Designing a nanobody against a histidine kinase domain protein

The target is a signal transduction histidine kinase dimerisation/phosphoacceptor domain-containing protein from Gammaproteobacteria.

Target sequence: MAIASAVRALLHELATPLTVLMSASDILHNRTPDVIQQSLDELRDISHQFGREVVELRTNLPNRIDQQSAVQAAAQIQQWVTDRQRHAIRLAELVGEIQAAAIHLPEPLLDKLLNQSLFGGLSELERVLSRLATLQAGDLESFE

Starting nanobody, numbered sequentially: EVQLVESGGGLVQAGGSLRLSCVASGITVEGALMAWYRQPPGNERDWVATILGQLIAYADSVKGRFTVSRDNAKNTLYLQMNSLEPEDTATYYCWDYKSNIWGQGTLVTVSS

Predicted starting complex, target first:
């Protein structure tokens, strides 16, 4: 019995928001105001660490699963999300701090950094983490 | 058509409390990424707090004193402000990410 493609798809869905957050400072290129440089650096580091942890979780999922293992795997994924809640909160704090400090950027650059990258990435990250936090054993089972 | 209306501001002595409301129309507050900002007189807008689902984040300057919550039945976002300090004096704004709409603001004045 293969692991449900829906679970692997959810883990894969984390890649995009984490990549967007990790790459946010690239939008500015060498134009980053000094006052937000440390916050952008921390945001990049946390996002990168999160991405490595997602890859680790995905790699450690078994290719085959029985019903008892599906219960255990769902619980492990839920705990994995719980253990990383502090990182998600810190990312949200950094996004808010960057928004406040970045208000002087030209409007097109401000929109790209804040709405398309930072807040967009944060919104998608939370959506996927919420789905992972509520996984049940039935969500892991596939009959393909 | 998205409209955010803040209320509950006023004059309060240091150490006091106020509760701000942001009544939304044209969007659903439940599940929305929304935030509180403030603009001190003569200064730029500062971030105060963000709410998104179960995720709530606060600026260091307000952690432990301010609490964000919402009432989905009233489609309203709240900011409970306790242990107010004179440096909390500002116009407070509610903001919605998806619409990029700001409220008109509500003035909070904290006297010593």
């Amino acid at each position: 019995m293969a692991i449900a493609s829906a679970v692997r798809a959810l883990l894969h869905e984390l890649a995009t928001p984490l990549t967007v957050l990790m790459s946010a400072s690239d939008i500015l290129h060498n134009r980053t105001p000094d006052v937000i440089q440390q916050s952008l650096d921390e945001l990049r580091d946390i996002s990168h660490q999160f991405g490595r942890e997602v890859v680790e979780l995905r790699t450690n999922l078994p290719n085959r699963i029985d019903q008892q293992s599906a219960v255990q795997a769902a619980a492990q994924i839920q705990q994995w999300v719980t253990d990383r809640q502090r990182h998600a909160i810190r990312l949200a704090e950094l996004v808010g701090e960057i928004q406040a400090a970045a208000i002087h950027l030209p409007e097109p650059l401000l929109d790209k950094l804040l709405n398309q990258s930072l807040f967009g990435g944060l919104s998608e990250l939370e959506r996927v983490l919420s789905r992972l936090a509520t996984l049940q054993a039935g969500d892991l089972e596939s009959f393909e | 058509e998205v409209q955010l209306v803040e209320s509950g501001g006023g004059l309060v002595q240091a150490g006091g409390s106020l509760r701000l409301s942001c009544v939304a129309s044209g969007i659903t507050v439940e599940g929305a990424l929304m935030a509180w900002y403030r603009q001190p007189p003569g200064n730029e807008r500062d971030w105060v707090a963000t709410i998104l689902g179960q995720l709530i984040a606060y600026a260091d300057s307000v952690k432990g004193r301010f609490t964000v919550s919402r009432d989905n039945a009233k489609n309203t976002l709240y900011l409970q402000m306790n242990s107010l300090e004179p440096e909390d004096t500002a116009t407070y704004y509610c903001w919605d990410y998806k619409s990029n709409i700001w409220g008109q603001g509500t003035l909070v004045t904290v006297s010593s």

Nothing here is measured: all structures and effects on binding come from a structure prediction model.

Round 1. What does glutamate in place of the binder's Tyr97 do?

Result: Predicted binding is weaker than for the starting design, the initial reference. Tyrosine lies against target Asn115 and Phe119 and hydrogen-bonds to the backbone of Asn115 and Gly120. Glutamate keeps only the Phe119 contact, and binder Glu44 stops packing against target His104. These losses probably explain the drop.

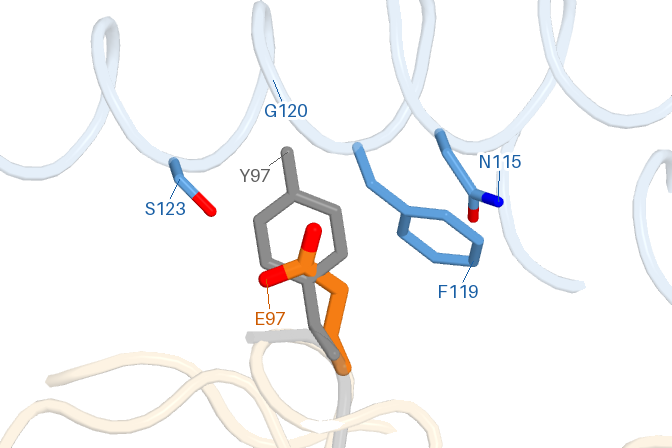
Glutamate (orange) in place of Tyr97 (gray), with target Asn115, Phe119 and Gly120 (blue). Dashes in these pictures mark polar contacts in a single prediction; the text goes by what most predictions agree on, which may be fewer bonds.

Round 2. What if the binder has tryptophan in place of Leu33 and phenylalanine in place of Leu52?

Result: Computed binding goes down sharply. Leu33 touches target Phe119, while Leu52 rests on target Leu122, Ser123 and Glu126. The model cannot place the variant reliably. The larger rings may crowd this helix, but either change could be responsible.

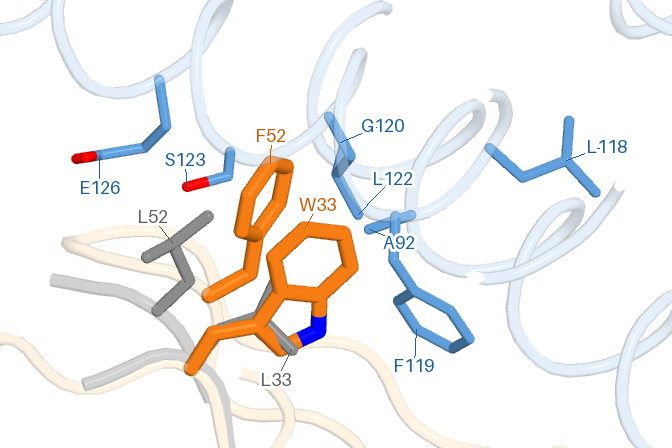
Trp33 and Phe52 overlaid on the reference pose, with target Phe119, Leu122 and Glu126.

Round 3. How does methionine in place of binder Leu55 fare?

Result: The predicted effect is negative. Both side chains touch target Ala88 and Ile89, but only leucine also meets Glu126, and binder Glu44 again loses its packing on target His104. Branched leucine may bridge the target's helices better.

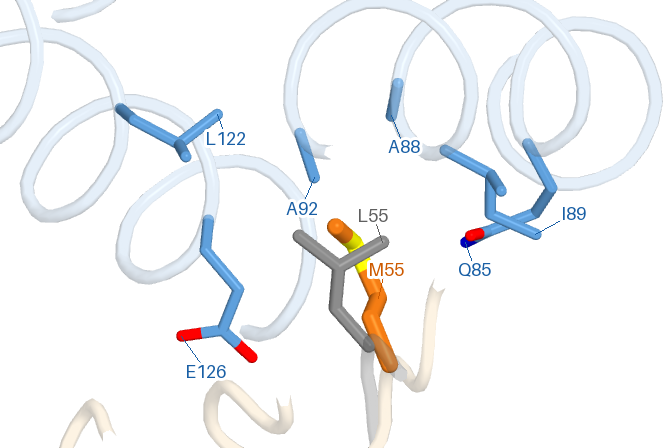
Methionine in place of Leu55, with target Ala88, Ile89 and Glu126.

Round 4. What about proline in place of binder Tyr58?

Result: Predicted binding is much weaker. Tyr58 only grazes target Glu93, so its contacts do not explain why the complex becomes uncertain. Proline may distort the backbone beside the binder's CDR2 loop.

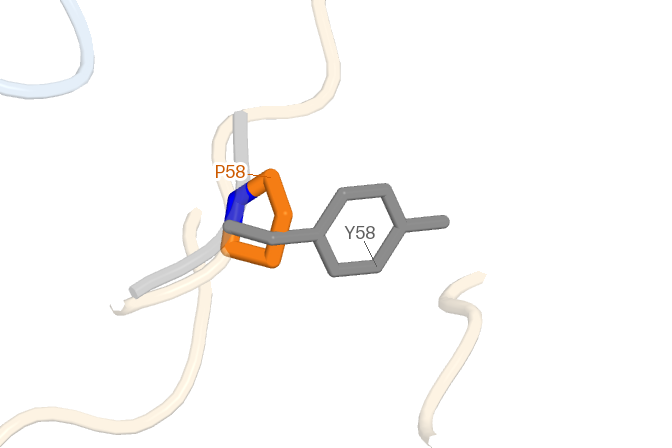
Proline in place of Tyr58, with no target residue near enough to draw.

Round 5. What follows from glutamine in place of Leu55 and serine in place of Ala57 in the binder?

Result: The pair is predicted to weaken binding greatly. Leu55 covers target Ala88, Ile89 and Glu126, and Ala57 sits against target Ala92 and Glu93. No dependable arrangement emerges for the variant, perhaps because polar groups suit this largely hydrophobic patch poorly.

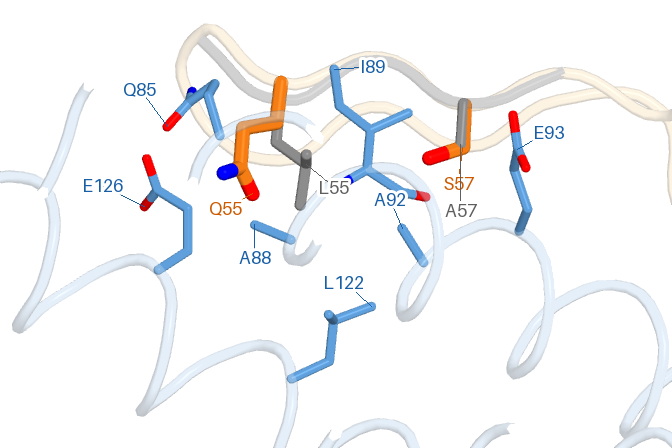
Gln55 and Ser57 overlaid on the reference pose, with target Ala88, Ile89 and Ala92.

Round 6. How does the binder do with proline in place of Leu33 and asparagine in place of Tyr58?

Result: Computed binding goes up, and both changes enter the reference. Position 33 still touches target Phe119, and 58 still grazes target Glu93. Elsewhere, binder Arg45 and Thr50 now meet target Ile103 and Phe119 respectively, and the backbone of binder Gln54 hydrogen-bonds to target Glu126. The binder may settle differently, though neither change can be credited alone.

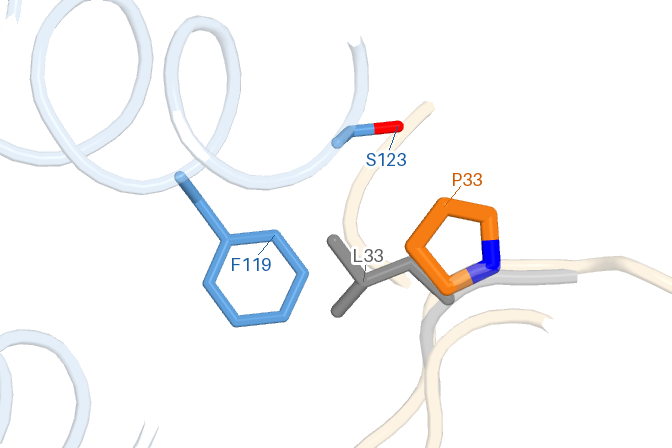
Proline in place of Leu33, with target Phe119 and Ser123.

Round 7. What does arginine in place of binder Gly53 do?

Result: Predicted binding is about the same, so the reference keeps glycine. Where glycine hardly reaches target Glu126, the backbones of Arg53 and Leu55 hydrogen-bond to it, and binder Tyr97 and Asn100 gain contact with target Asn115. Lost packing by binder Glu44 and Leu52, on target His104 and Ser123 respectively, may offset this.

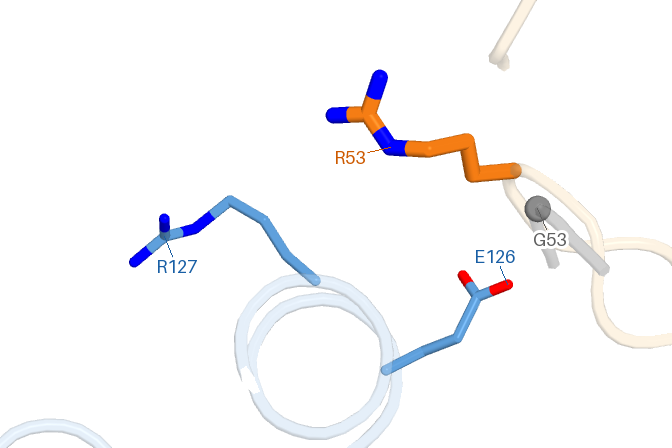
Arginine in place of Gly53, with target Glu126 and Arg127.

Round 8. What if the binder takes aspartate in place of Gly53, histidine in place of Trp95 and tryptophan in place of Tyr97?

Result: The predicted effect is negative. The Asp53 backbone hydrogen-bonds to target Glu126. His95 hydrogen-bonds to target Gln99 but lacks Trp95's contact with Phe119, while Trp97 keeps target Phe119 and trades Gly120 for Val95 and Leu122. Binder Glu44, Thr50 and Leu52 also lose contacts. Thinner cover on Phe119, or an acid near Glu126, may outweigh the gains.

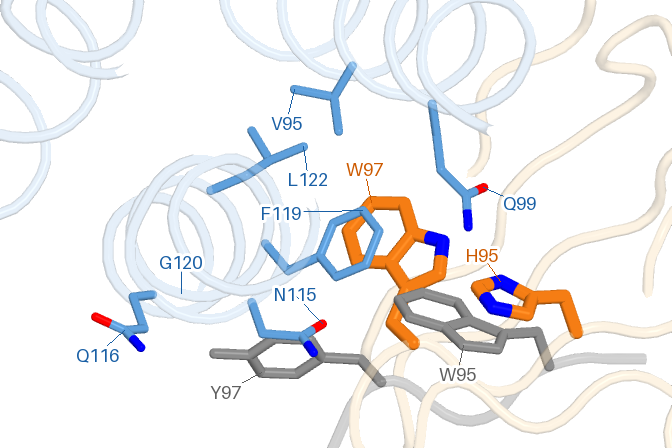
His95 and Trp97 in place of Trp95 and Tyr97, with target Val95, Gln99 and Phe119.

Round 9. How does tyrosine in place of binder Pro33 fare?

Result: Predicted binding is stronger, and Tyr33 joins the reference. It keeps proline's contact with target Phe119 and extends to Leu122, while binder Tyr37 gains packing on target Gln99. Covering more hydrophobic surface plausibly outweighs contacts lost by binder Arg45, Thr50 and Tyr97.

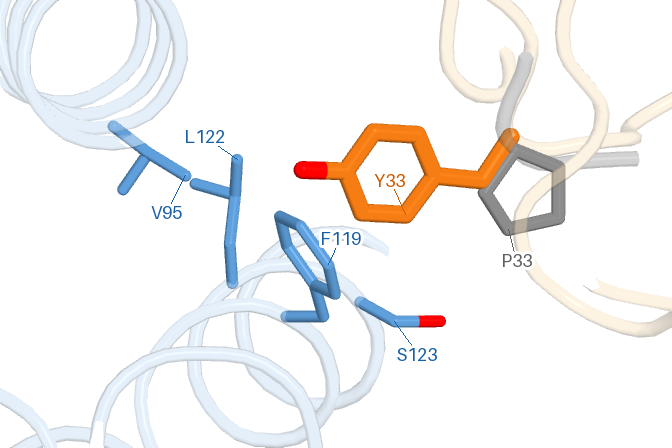
Tyrosine in place of Pro33, with target Phe119 and Leu122.

Round 10. What about arginine in place of Leu52, histidine in place of Gln54 and tryptophan in place of Ile56 in the binder?

Result: Computed binding goes down steeply, leaving the binder's position uncertain. In the reference, Gln54 bonds to target Glu126 through its backbone and Ile56 only brushes target Ile89. A charge where Leu52 meets target Leu122 is thus a plausible cause, though not an isolated one.

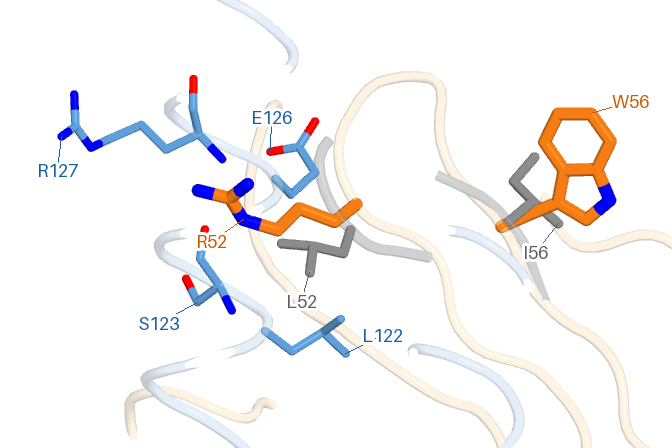
Arg52 and Trp56 overlaid on the reference pose, with target Leu122, Glu126 and Arg127.

Round 11. What comes of glutamine in place of binder Leu52 and leucine in place of binder Ala57?

Result: The predicted effect is strongly negative, and no reliable complex forms in the model. Glutamine may spoil the hydrophobic contact with target Leu122, or leucine may not fit where alanine meets target Ala92 and Glu93.

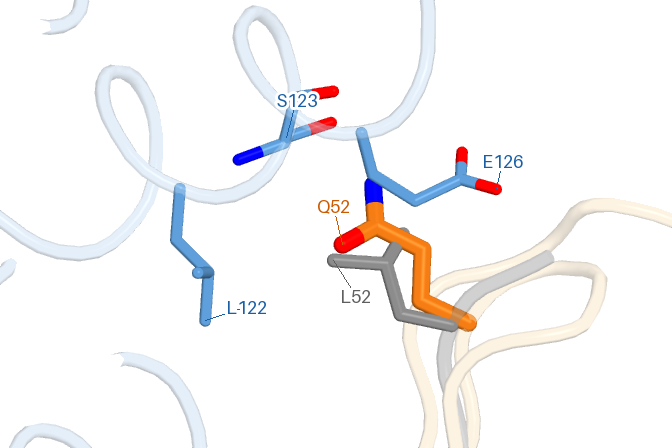
Gln52 overlaid on the reference pose, with target Leu122, Ser123 and Glu126.

Round 12. How does the binder respond to histidine in place of Leu55, asparagine in place of Trp95 and serine in place of Tyr97?

Result: Predicted binding is far weaker. Leu55 lies on target Ala88, Ile89 and Ala92, and both aromatic residues lean on target Phe119. The variant has no clear placement, probably because hydrophobic packing is stripped from both patches together.

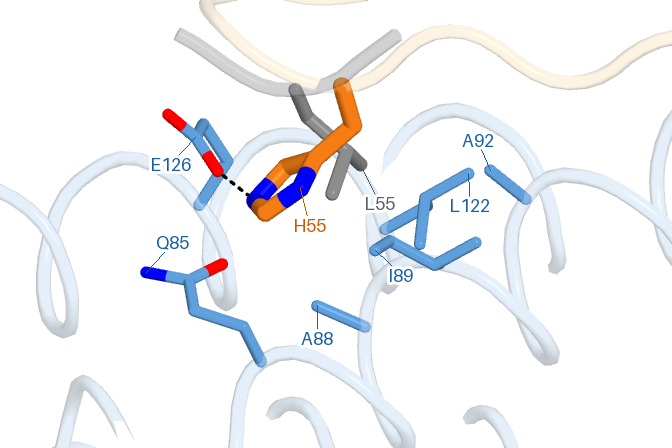
Histidine in place of Leu55, with target Ala88, Ile89 and Ala92.

Round 13. What if the binder has arginine in place of Gly53, tyrosine in place of Asn58 and glutamate in place of Tyr97?

Result: The combination is predicted to strengthen binding and becomes the reference. Unlike glycine, Arg53 forms a salt bridge with target Glu126, hydrogen-bonds to Ser123 and rests against Arg127. Position 58 still grazes target Glu93, and 97 still touches target Phe119. Binder Ala57 loses Glu93, and the like-charged binder Asp60 comes near it.

Arginine's new bonds may drive the gain, but it made little difference alone earlier, and Glu97 alone was unfavorable. The surrounding sequence seems to matter.

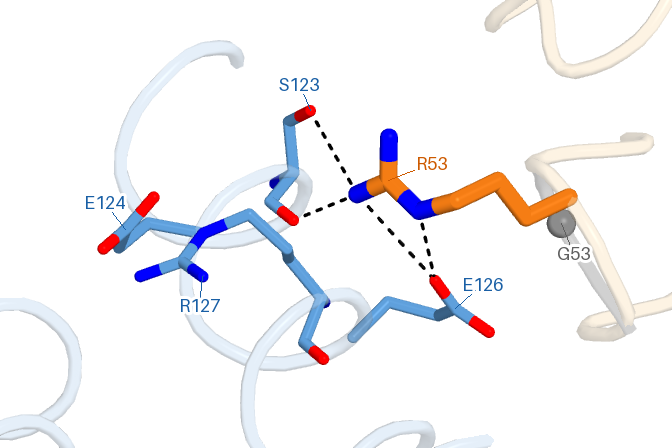
Arginine in place of Gly53, with target Ser123, Glu126 and Arg127.

Round 14. What do threonine in place of Tyr33, glycine in place of Leu55 and arginine in place of Tyr58 do to the binder?

Result: Computed binding goes down greatly, with no trustworthy placement. Threonine probably cannot span target Phe119 and Leu122 as tyrosine does, and glycine offers no side chain to target Ala88, Ile89 and Ala92. Each change's share is unknown.

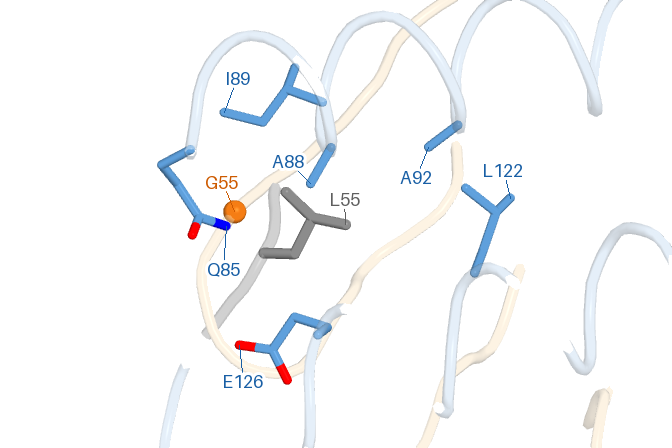
Glycine in place of Leu55, with target Ala88, Ile89 and Ala92.

Round 15. What about aspartate in place of binder Tyr33 and phenylalanine in place of binder Leu52?

Result: These changes are predicted to weaken binding severely, and the modelled complex is unreliable. Aspartate would bring a charge to the hydrophobic target Phe119 and Leu122, and phenylalanine may be too bulky for leucine's spot.

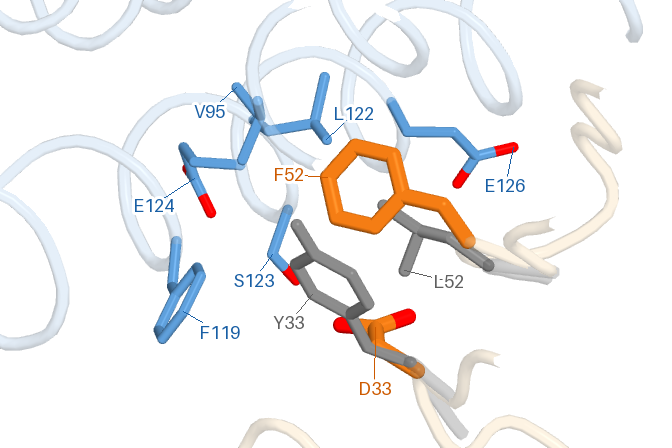
Asp33 and Phe52 overlaid on the reference pose, with target Phe119, Leu122 and Ser123.

Round 16. How does isoleucine in place of binder Leu52 fare?

Result: Predicted binding is essentially unchanged, and the reference keeps leucine. Isoleucine retains target Leu122 and Glu126 but loses Ser123. Binder Arg53 loses a hydrogen bond to that serine, and binder Leu55 leaves target Ala92. Similar size and hydrophobicity appear to suffice.

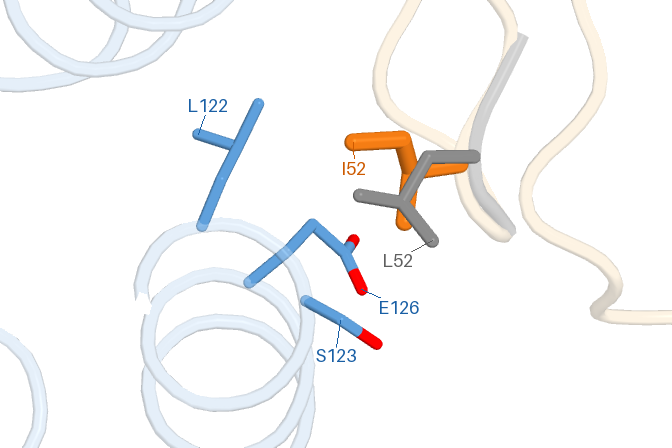
Isoleucine in place of Leu52, with target Leu122, Ser123 and Glu126.

The best design comes from round 13. It differs from the start by Tyr33, Arg53 and Glu97, and its predicted binding is far stronger.

Final sequence: EVQLVESGGGLVQAGGSLRLSCVASGITVEGAYMAWYRQPPGNERDWVATILRQLIAYADSVKGRFTVSRDNAKNTLYLQMNSLEPEDTATYYCWDEKSNIWGQGTLVTVSS

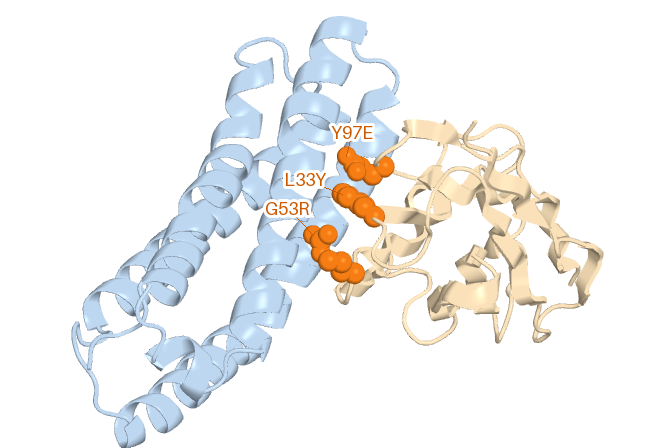
The final complex, with the target pale blue, the binder pale orange and side chains that differ from the start as orange spheres.

What does this target want from a binder? The predictions favor hydrophobic cover on its helices: binder Tyr33 and Trp95 on target Phe119, leucine or isoleucine at 52 on target Leu122, and leucine at 55 on target Ala88 and Ile89. Around these, they favor polar partners, with binder Tyr37, Glu44 and Lys63 meeting target Gln99, His104 and Glu93 respectively, while binder Trp47 lies along target Glu93, Gly96 and Glu97. Binder Arg53, paired with target Glu126, and binder Glu97 appear to depend on context.

The predictions argue against methionine at binder position 55 and proline at 58. Less certainly, since these changes came in groups, they disfavor polar or aromatic residues at 52, polar residues or glycine at 55, small polar residues at 33 and 95, and replacing Ala57.